# Side-chain recognition in a nanobody against RelE

The target is RelE, the toxin of a bacterial addiction module.

Target sequence: MNRNISISKSADRFLSRVPRKHAAQIAKKIVALLEDPRPEDSISMKGSVFFRVDSGEYRIVYRFDNSTVFVSVIGKRNDGDVYRKAKRVE

Starting nanobody: QVQLVESGGGVVQPGRSLRLSCAASGSYIFMLVMGWYRQAPGKQRELVASIDSLTGSTNYADSVKGRFTISRDNSKNTMYLQMNSLKPEDTAVYYCYANMISRGPDGRSRRYDYWGQGTQVTVSS

Computed backbone of the complex, before any changes:
């Protein structure tokens, strides 16, 4: 693992509100991005620098460079607000 | 802030056992790696055992393989080192180590290394 991670305040707050087991599952998915920030299930979000991956019913919106994965928003997969929140946190 | 607190050290006779515990306290998100290091007088700090939270993989120093067992309780964020068949050569200060995602001074969460204060293990006859 060579990359660092930076989790936005909004994503951190979301993690604190979900059950601990779900937070652990989400965190595990995020940690996997440190080794491969573009896994096969990652989707580029059109018109932006963001990507998304899902962990169960949750969606993780992030960007990255050579040194860091930046987690911008975490929300429920069926919440249309995730894209708007990601752009604001940027 | 995160603190690591070790417990379970002491003075024992050769051949006996001790169990070390390390509890993480404070606000953090995810534990990536936990481990135990030790330092004897006049020597460099060396890895004793580690466990990767993502894979569950363990790693041991050759000198402790078969005698020491690292384990963790994910629900309690606590790590243990079971030390069996203790030898005088195991005498050292044992340090808990963790690499974890925790909140930094700027309010954003990142990867940090944390060290405990150490607990003395003395094996003497």

Numbering runs sequentially along each chain, without an antibody scheme. All structures and binding effects described here come from computation rather than experiment.

The nanobody's CDR3 lies along RelE's N-terminal strand, where binder S109 pairs backbone to backbone with target I7, flanked by R108, R110, R111 and I101. Binder I29 and R103 meet target D12 on a neighbouring helix, while binder F30, L32 and L54 rest on the helix carrying target A27, K28 and V31.

Each variant is compared with the parent sequence, the best design so far, and its mutations are kept only if it is predicted to do better.

## F30M, R108S, R110M and R111L

Binder F30 rests on target A27 and V31, while R108, R110 and R111 touch target S6, I5 and R3, respectively. Once all four mutations are adopted, the binder is predicted to hold the target more loosely. No reliable pose emerges, and the loss cannot be assigned to any one mutation.

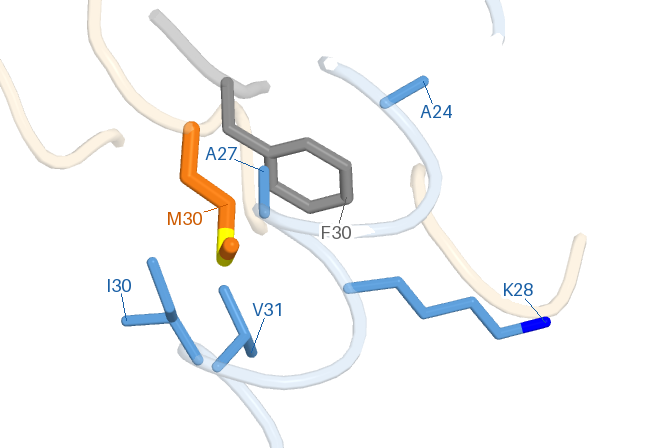
F30M, overlaid on the parent's pose near target A27 and V31, with the old side chain gray, the new one orange and target residues blue. Throughout, dashed lines are the polar contacts of just the one model drawn; the text goes by what most predictions agree on, which may be fewer bonds.

## R111K

Binder R111 hydrogen-bonds to the backbone of target R3. Following R111K, the complex shows impaired predicted binding, and its geometry becomes uncertain. Lysine keeps the charge, so the reach and hydrogen-bonding pattern of arginine's guanidinium group probably matter.

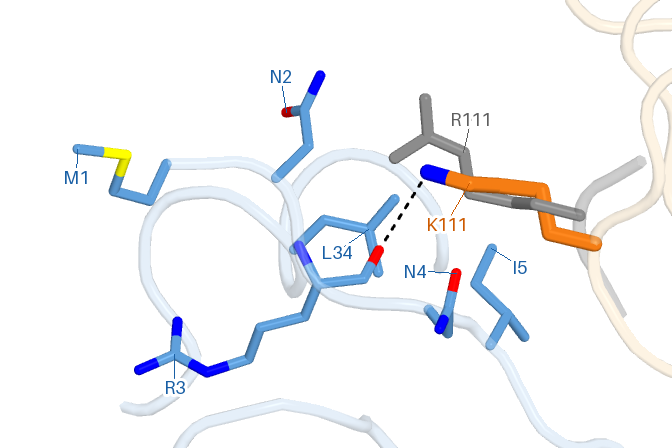
R111K beside target N2, R3 and N4.

## R108Q

Binder R108 donates a hydrogen bond to target S6. The prediction is that R108Q weakens binding. The model finds no dependable placement, suggesting that the shorter, neutral glutamine cannot stand in for arginine in this version of the loop.

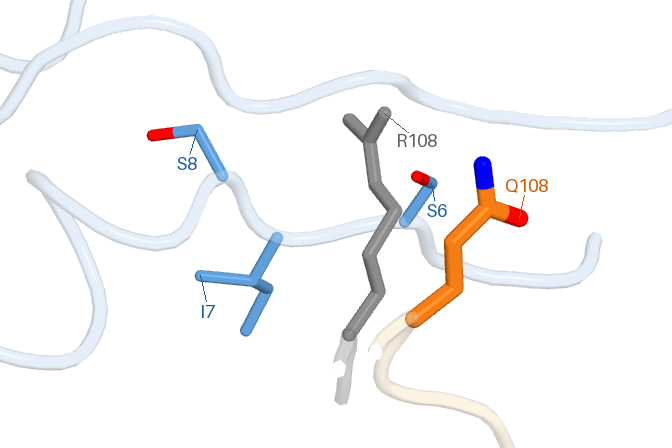
R108Q beside target S6, I7 and S8.

## F30N

The ring of binder F30 covers target A27 and V31. For the F30N variant, the computed strength of binding falls, and the pose is unresolved. A small polar amide is probably a poor cover for this nonpolar helix face.

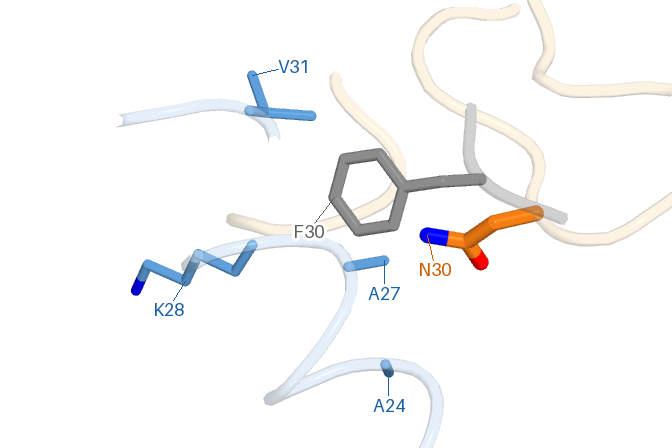
F30N facing target A27, K28 and V31.

## I29L, F30H, L54M and I101T

Binder I29 touches target D12, F30 touches A27 and V31, L54 touches K28, and I101 touches I5. If tested, this variant is expected to come out far behind the parent sequence. It has no credible pose. Added polarity at positions 30 and 101 may contribute, although the four effects are inseparable here.

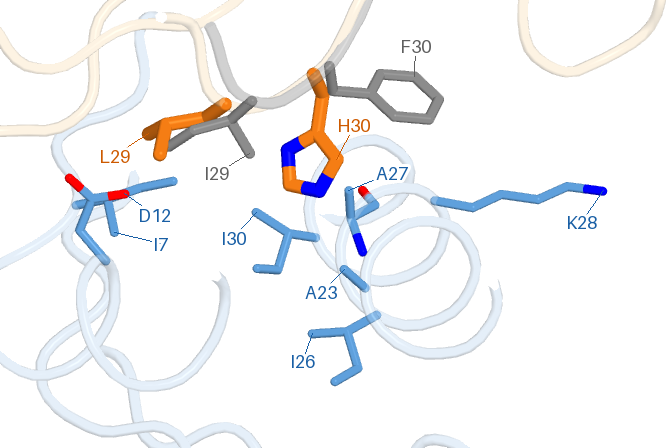
F30H and I29L, overlaid on the parent's pose near target I7, D12 and A27.

## I101T

Binder I101 lies against target I5. With I101T alone, the binder is modelled to grip the target more loosely, and no clear arrangement is found. Threonine retains the branching but brings a hydroxyl to a hydrocarbon contact, which is likely unfavorable.

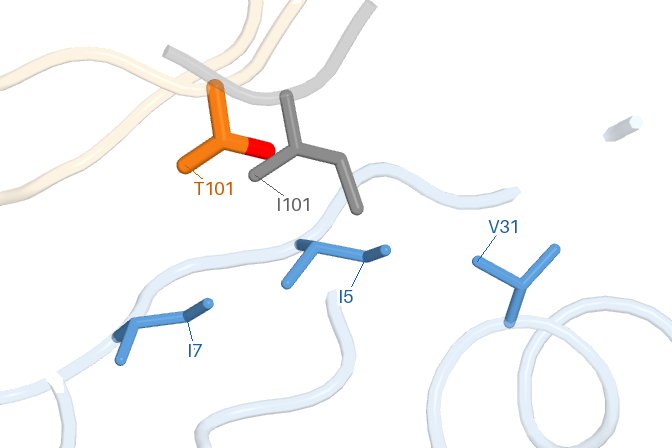
I101T near target I5, I7 and V31.

## I29V, T55D, M100L and R110H

Binder I29 leans on target D12 and R110 on target I5; T55 and M100 have no lasting target contact. Following these mutations, predicted binding is essentially unchanged, and the parent sequence stays.

Binder V29 still touches D12, D55 forms a salt bridge with target K28, and L100 makes no persistent contact. Binder H110 hydrogen-bonds to the I5 backbone and rests on S6. Elsewhere, binder L54 reaches target A27, and R108 engages S6 more closely. The extra contacts bring no net gain, perhaps because desolvating polar groups offsets them.

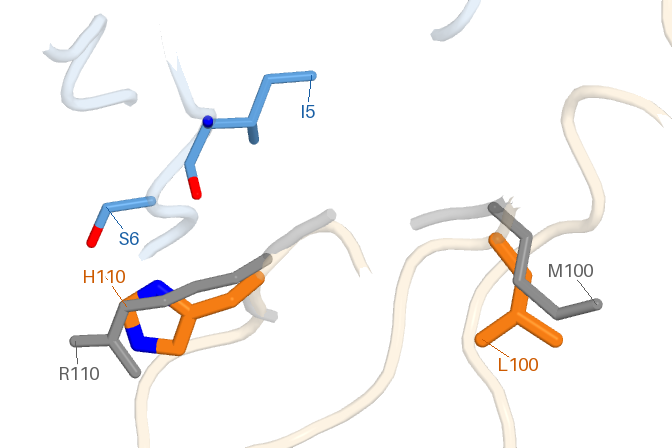
R110H and M100L, shown with target I5 and S6.

## L32I, I101V, R108Y and R110Y

Binder L32 touches target V31, I101 and R110 touch target I5, and R108 hydrogen-bonds to target S6. The calculation indicates that these mutations together strengthen binding, and the variant becomes the parent sequence.

Binder I32 stays on V31, V101 only grazes I5 and I7, and Y108 and Y110 lie against target S8 and S6, respectively. Binder L54 shifts from target K28 to A27. The rings may cover the strand well, and shedding positive charge may suit a basic target, but no single mutation can be credited.

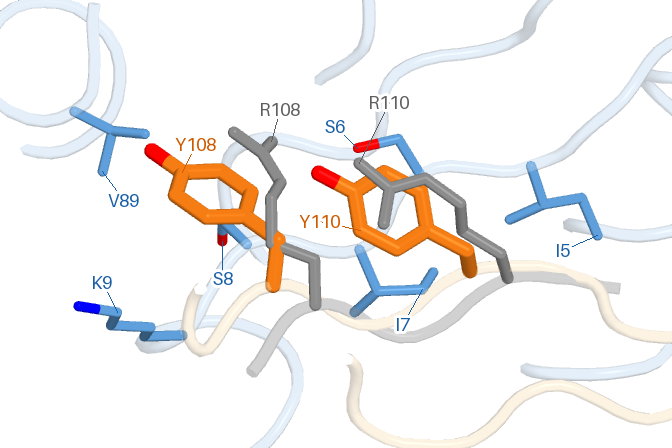
R108Y and R110Y along target I5, S6, I7 and S8.

## R111E

Binder R111 bonds to the backbone of target R3, and its own backbone bonds to target N4. For the R111E variant, predicted binding strength drops sharply, leaving no trustworthy pose. Glutamate cannot donate a side-chain hydrogen bond to a backbone carbonyl, which fits the apparent need for arginine seen with R111K.

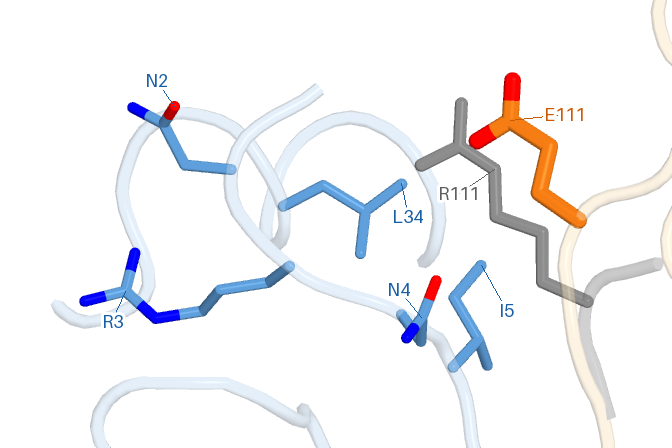
R111E beside target N2, R3 and N4.

## Y28F, L54I, N99I and Y110H

Binder L54 rests on target A27 and V31, and Y110 on target S6; Y28 and N99 have no regular target contact. This variant is expected to fall behind the parent sequence.

Binder I54 touches target K28 instead, H110 remains on S6, and S109 gains a hydrogen bond to target D12. Binder F28 and I99 still make no sustained contact. Poorer coverage of A27 and V31 is one possible cause among the four changes.

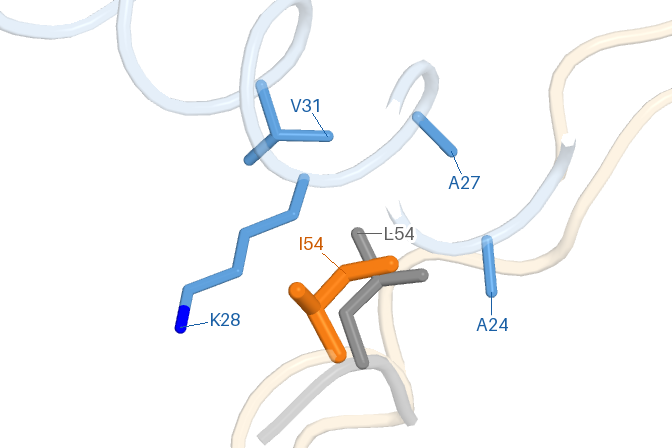
L54I near target A27, K28 and V31.

## F30P

Binder F30 sits over target A27 and V31. Once F30P is adopted, the binder is predicted to bind much more loosely, with no settled pose. Proline removes the broad aromatic surface and may also distort CDR1.

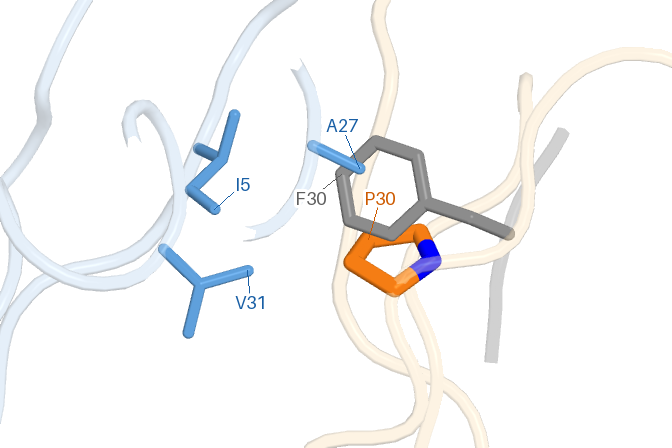
F30P near target I5, A27 and V31.

## S109I

Binder S109 lies against target I7 and pairs with its backbone. Following S109I, modelled binding is severely impaired, and the binder cannot be placed reliably. Backbone pairing holds the chains close, so a branched side chain probably lacks room.

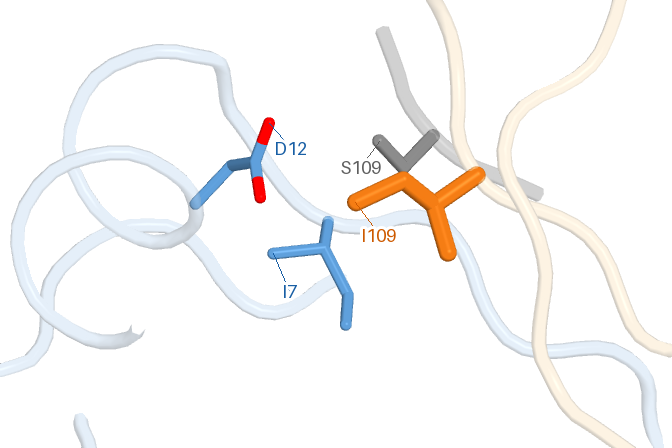
S109I beside target I7 and D12.

## S109R

The same serine, paired with target I7, now becomes arginine. The prediction is that S109R greatly weakens binding, again without a defined pose. Although target D12 offers a nearby opposite charge, both substitutions suggest that this position needs a small residue.

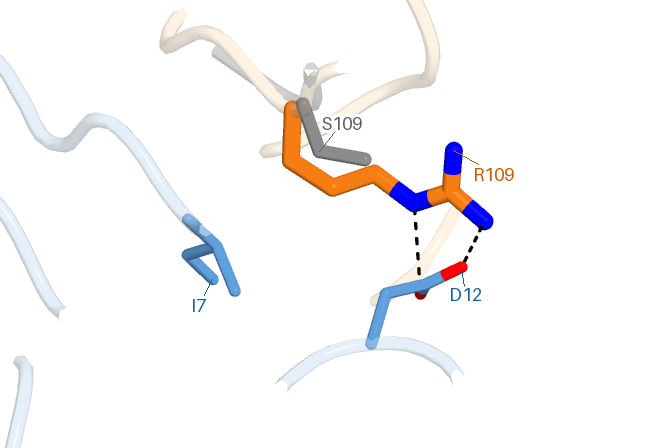
S109R beside target I7 and D12.

## Y108Q

Binder Y108 lies against target S8. For the Y108Q variant, computed binding strength holds roughly steady, and tyrosine is retained. Glutamine merely brushes target S6 through K9, so the ring appears dispensable. The contrast with R108Q suggests that the accompanying changes at positions 32, 101 and 110 have made the interface less reliant on this side chain.

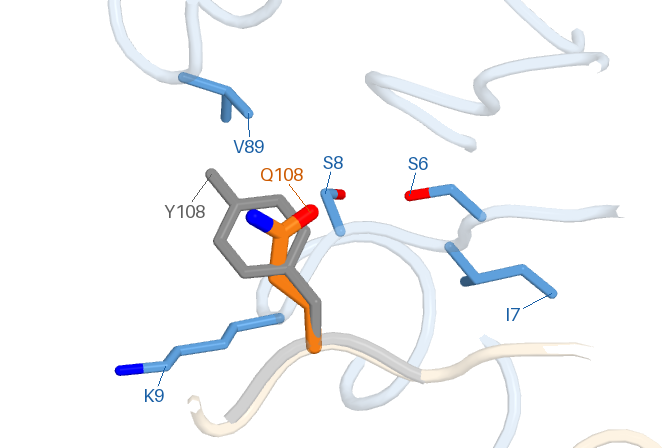
Y108Q beside target S6, I7, S8 and K9.

## R103L

Binder R103 forms a salt bridge with target D12. If tested, R103L is expected to trail the parent sequence. Leucine makes no lasting target contact, and the missing charge pair is the likely cause.

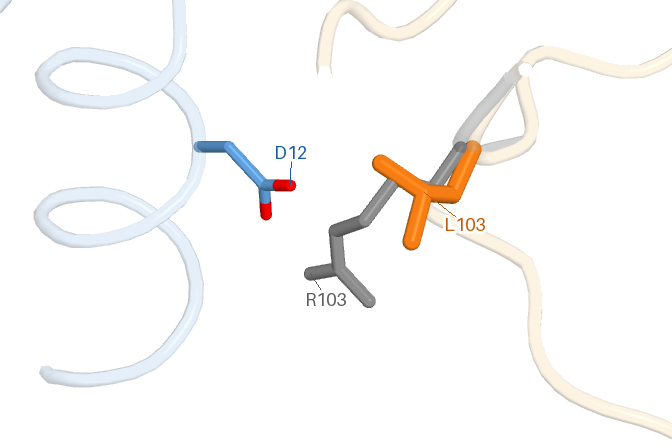
R103L near target D12.

## Y108F

Here binder Y108, resting on target S8, loses its hydroxyl. With Y108F, the binder is predicted to bind about as before, so the parent sequence stands. Phenylalanine keeps the S8 contact, implying that the hydroxyl contributes little.

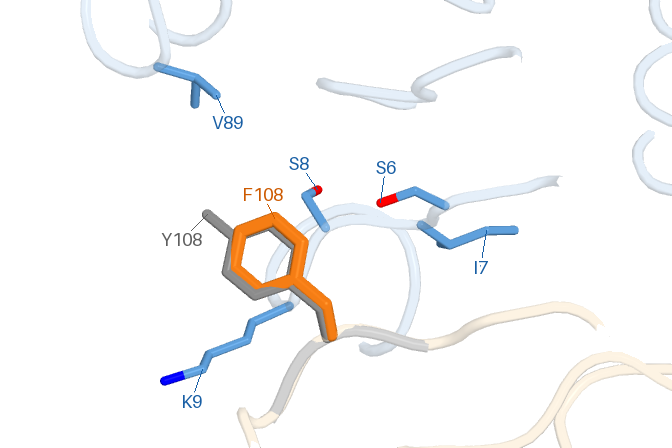
Y108F beside target S6, S8 and K9.

## F30K

Binder F30 covers target A27 and V31. Following F30K, the complex shows greatly impaired predicted binding and no convincing pose. Lysine would bring a charge onto a nonpolar patch, close to target K28. Like asparagine and proline, it seems unable to replace the ring's packing.

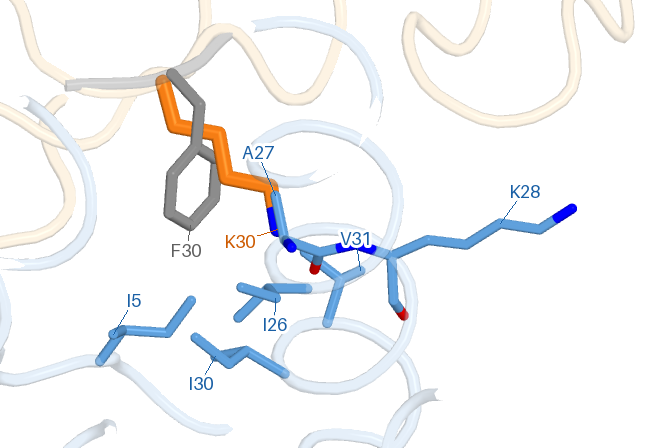
F30K, overlaid on the parent's pose near target A27, K28 and V31.

## I29T

Binder I29 presses against target D12. The calculation indicates that I29T strengthens binding greatly, and the variant becomes the parent sequence. Threonine hydrogen-bonds to D12 while keeping a branched shape. The gain probably comes from giving the carboxylate a polar partner, which isoleucine, leucine and valine cannot supply.

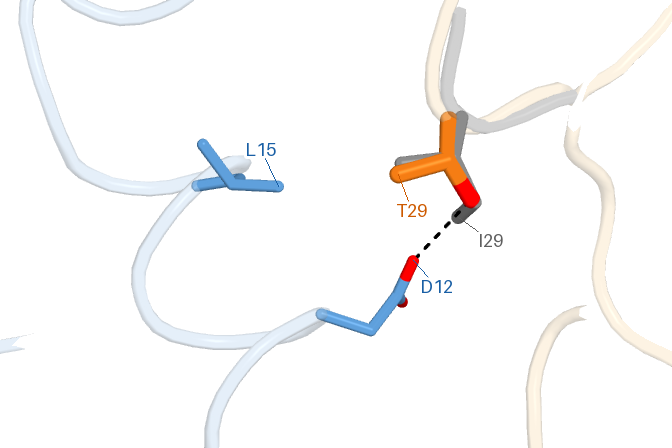
I29T beside target D12 and L15.

## M100L

Binder M100 has no persistent contact with the target. For the M100L variant, predicted binding strength grows, and the mutation is kept. Leucine makes no regular target contact either, and binder V101 loses its contact with target I7. The contacts do not explain the gain; an effect on CDR3's shape is possible.

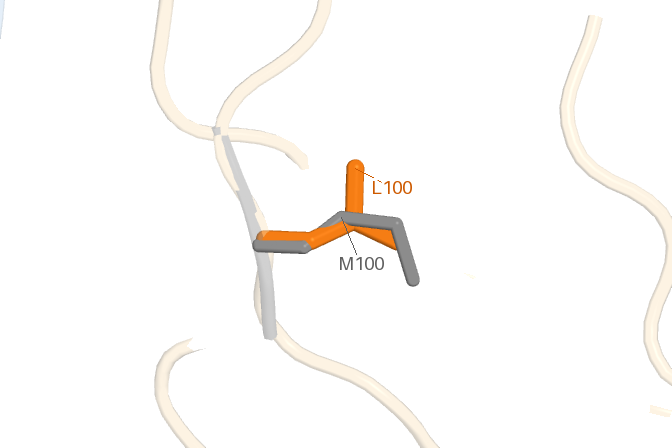
M100L, with no target residue close enough to be drawn.

## The resulting design

The best design carries I29T, L32I, M100L, I101V, R108Y and R110Y. It has a confidently modelled interface and is predicted to bind far better than the starting nanobody.

Final sequence: QVQLVESGGGVVQPGRSLRLSCAASGSYTFMIVMGWYRQAPGKQRELVASIDSLTGSTNYADSVKGRFTISRDNSKNTMYLQMNSLKPEDTAVYYCYANLVSRGPDGYSYRYDYWGQGTQVTVSS

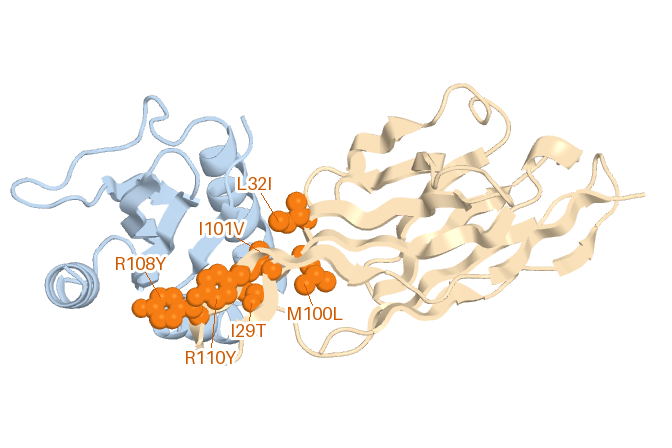
The whole final complex, with the target pale blue, the binder pale orange and the mutated side chains as orange spheres.

## What RelE asks of a binder

At target D12, the predictions favor polar partners: binder T29 and S109 donate hydrogen bonds, and R103 supplies a salt bridge. On the nonpolar surface formed by target I7, L15, A27 and V31, they favor phenylalanine at binder position 30, supported by aliphatic residues at 32 and 54.

Along the target strand, they favor a small serine at binder position 109 for backbone pairing with I7, and arginine at 111 for hydrogen bonds to N2 and R3. Binder Y110 covers target S6, although its own contribution is never isolated. With the other CDR3 changes in place, position 108 accepts tyrosine, phenylalanine or glutamine, and leucine is preferred at 100.

The predictions argue against polar residues or proline at binder position 30, threonine at 101, bulk at 109, and the loss of arginine at 103 or 111.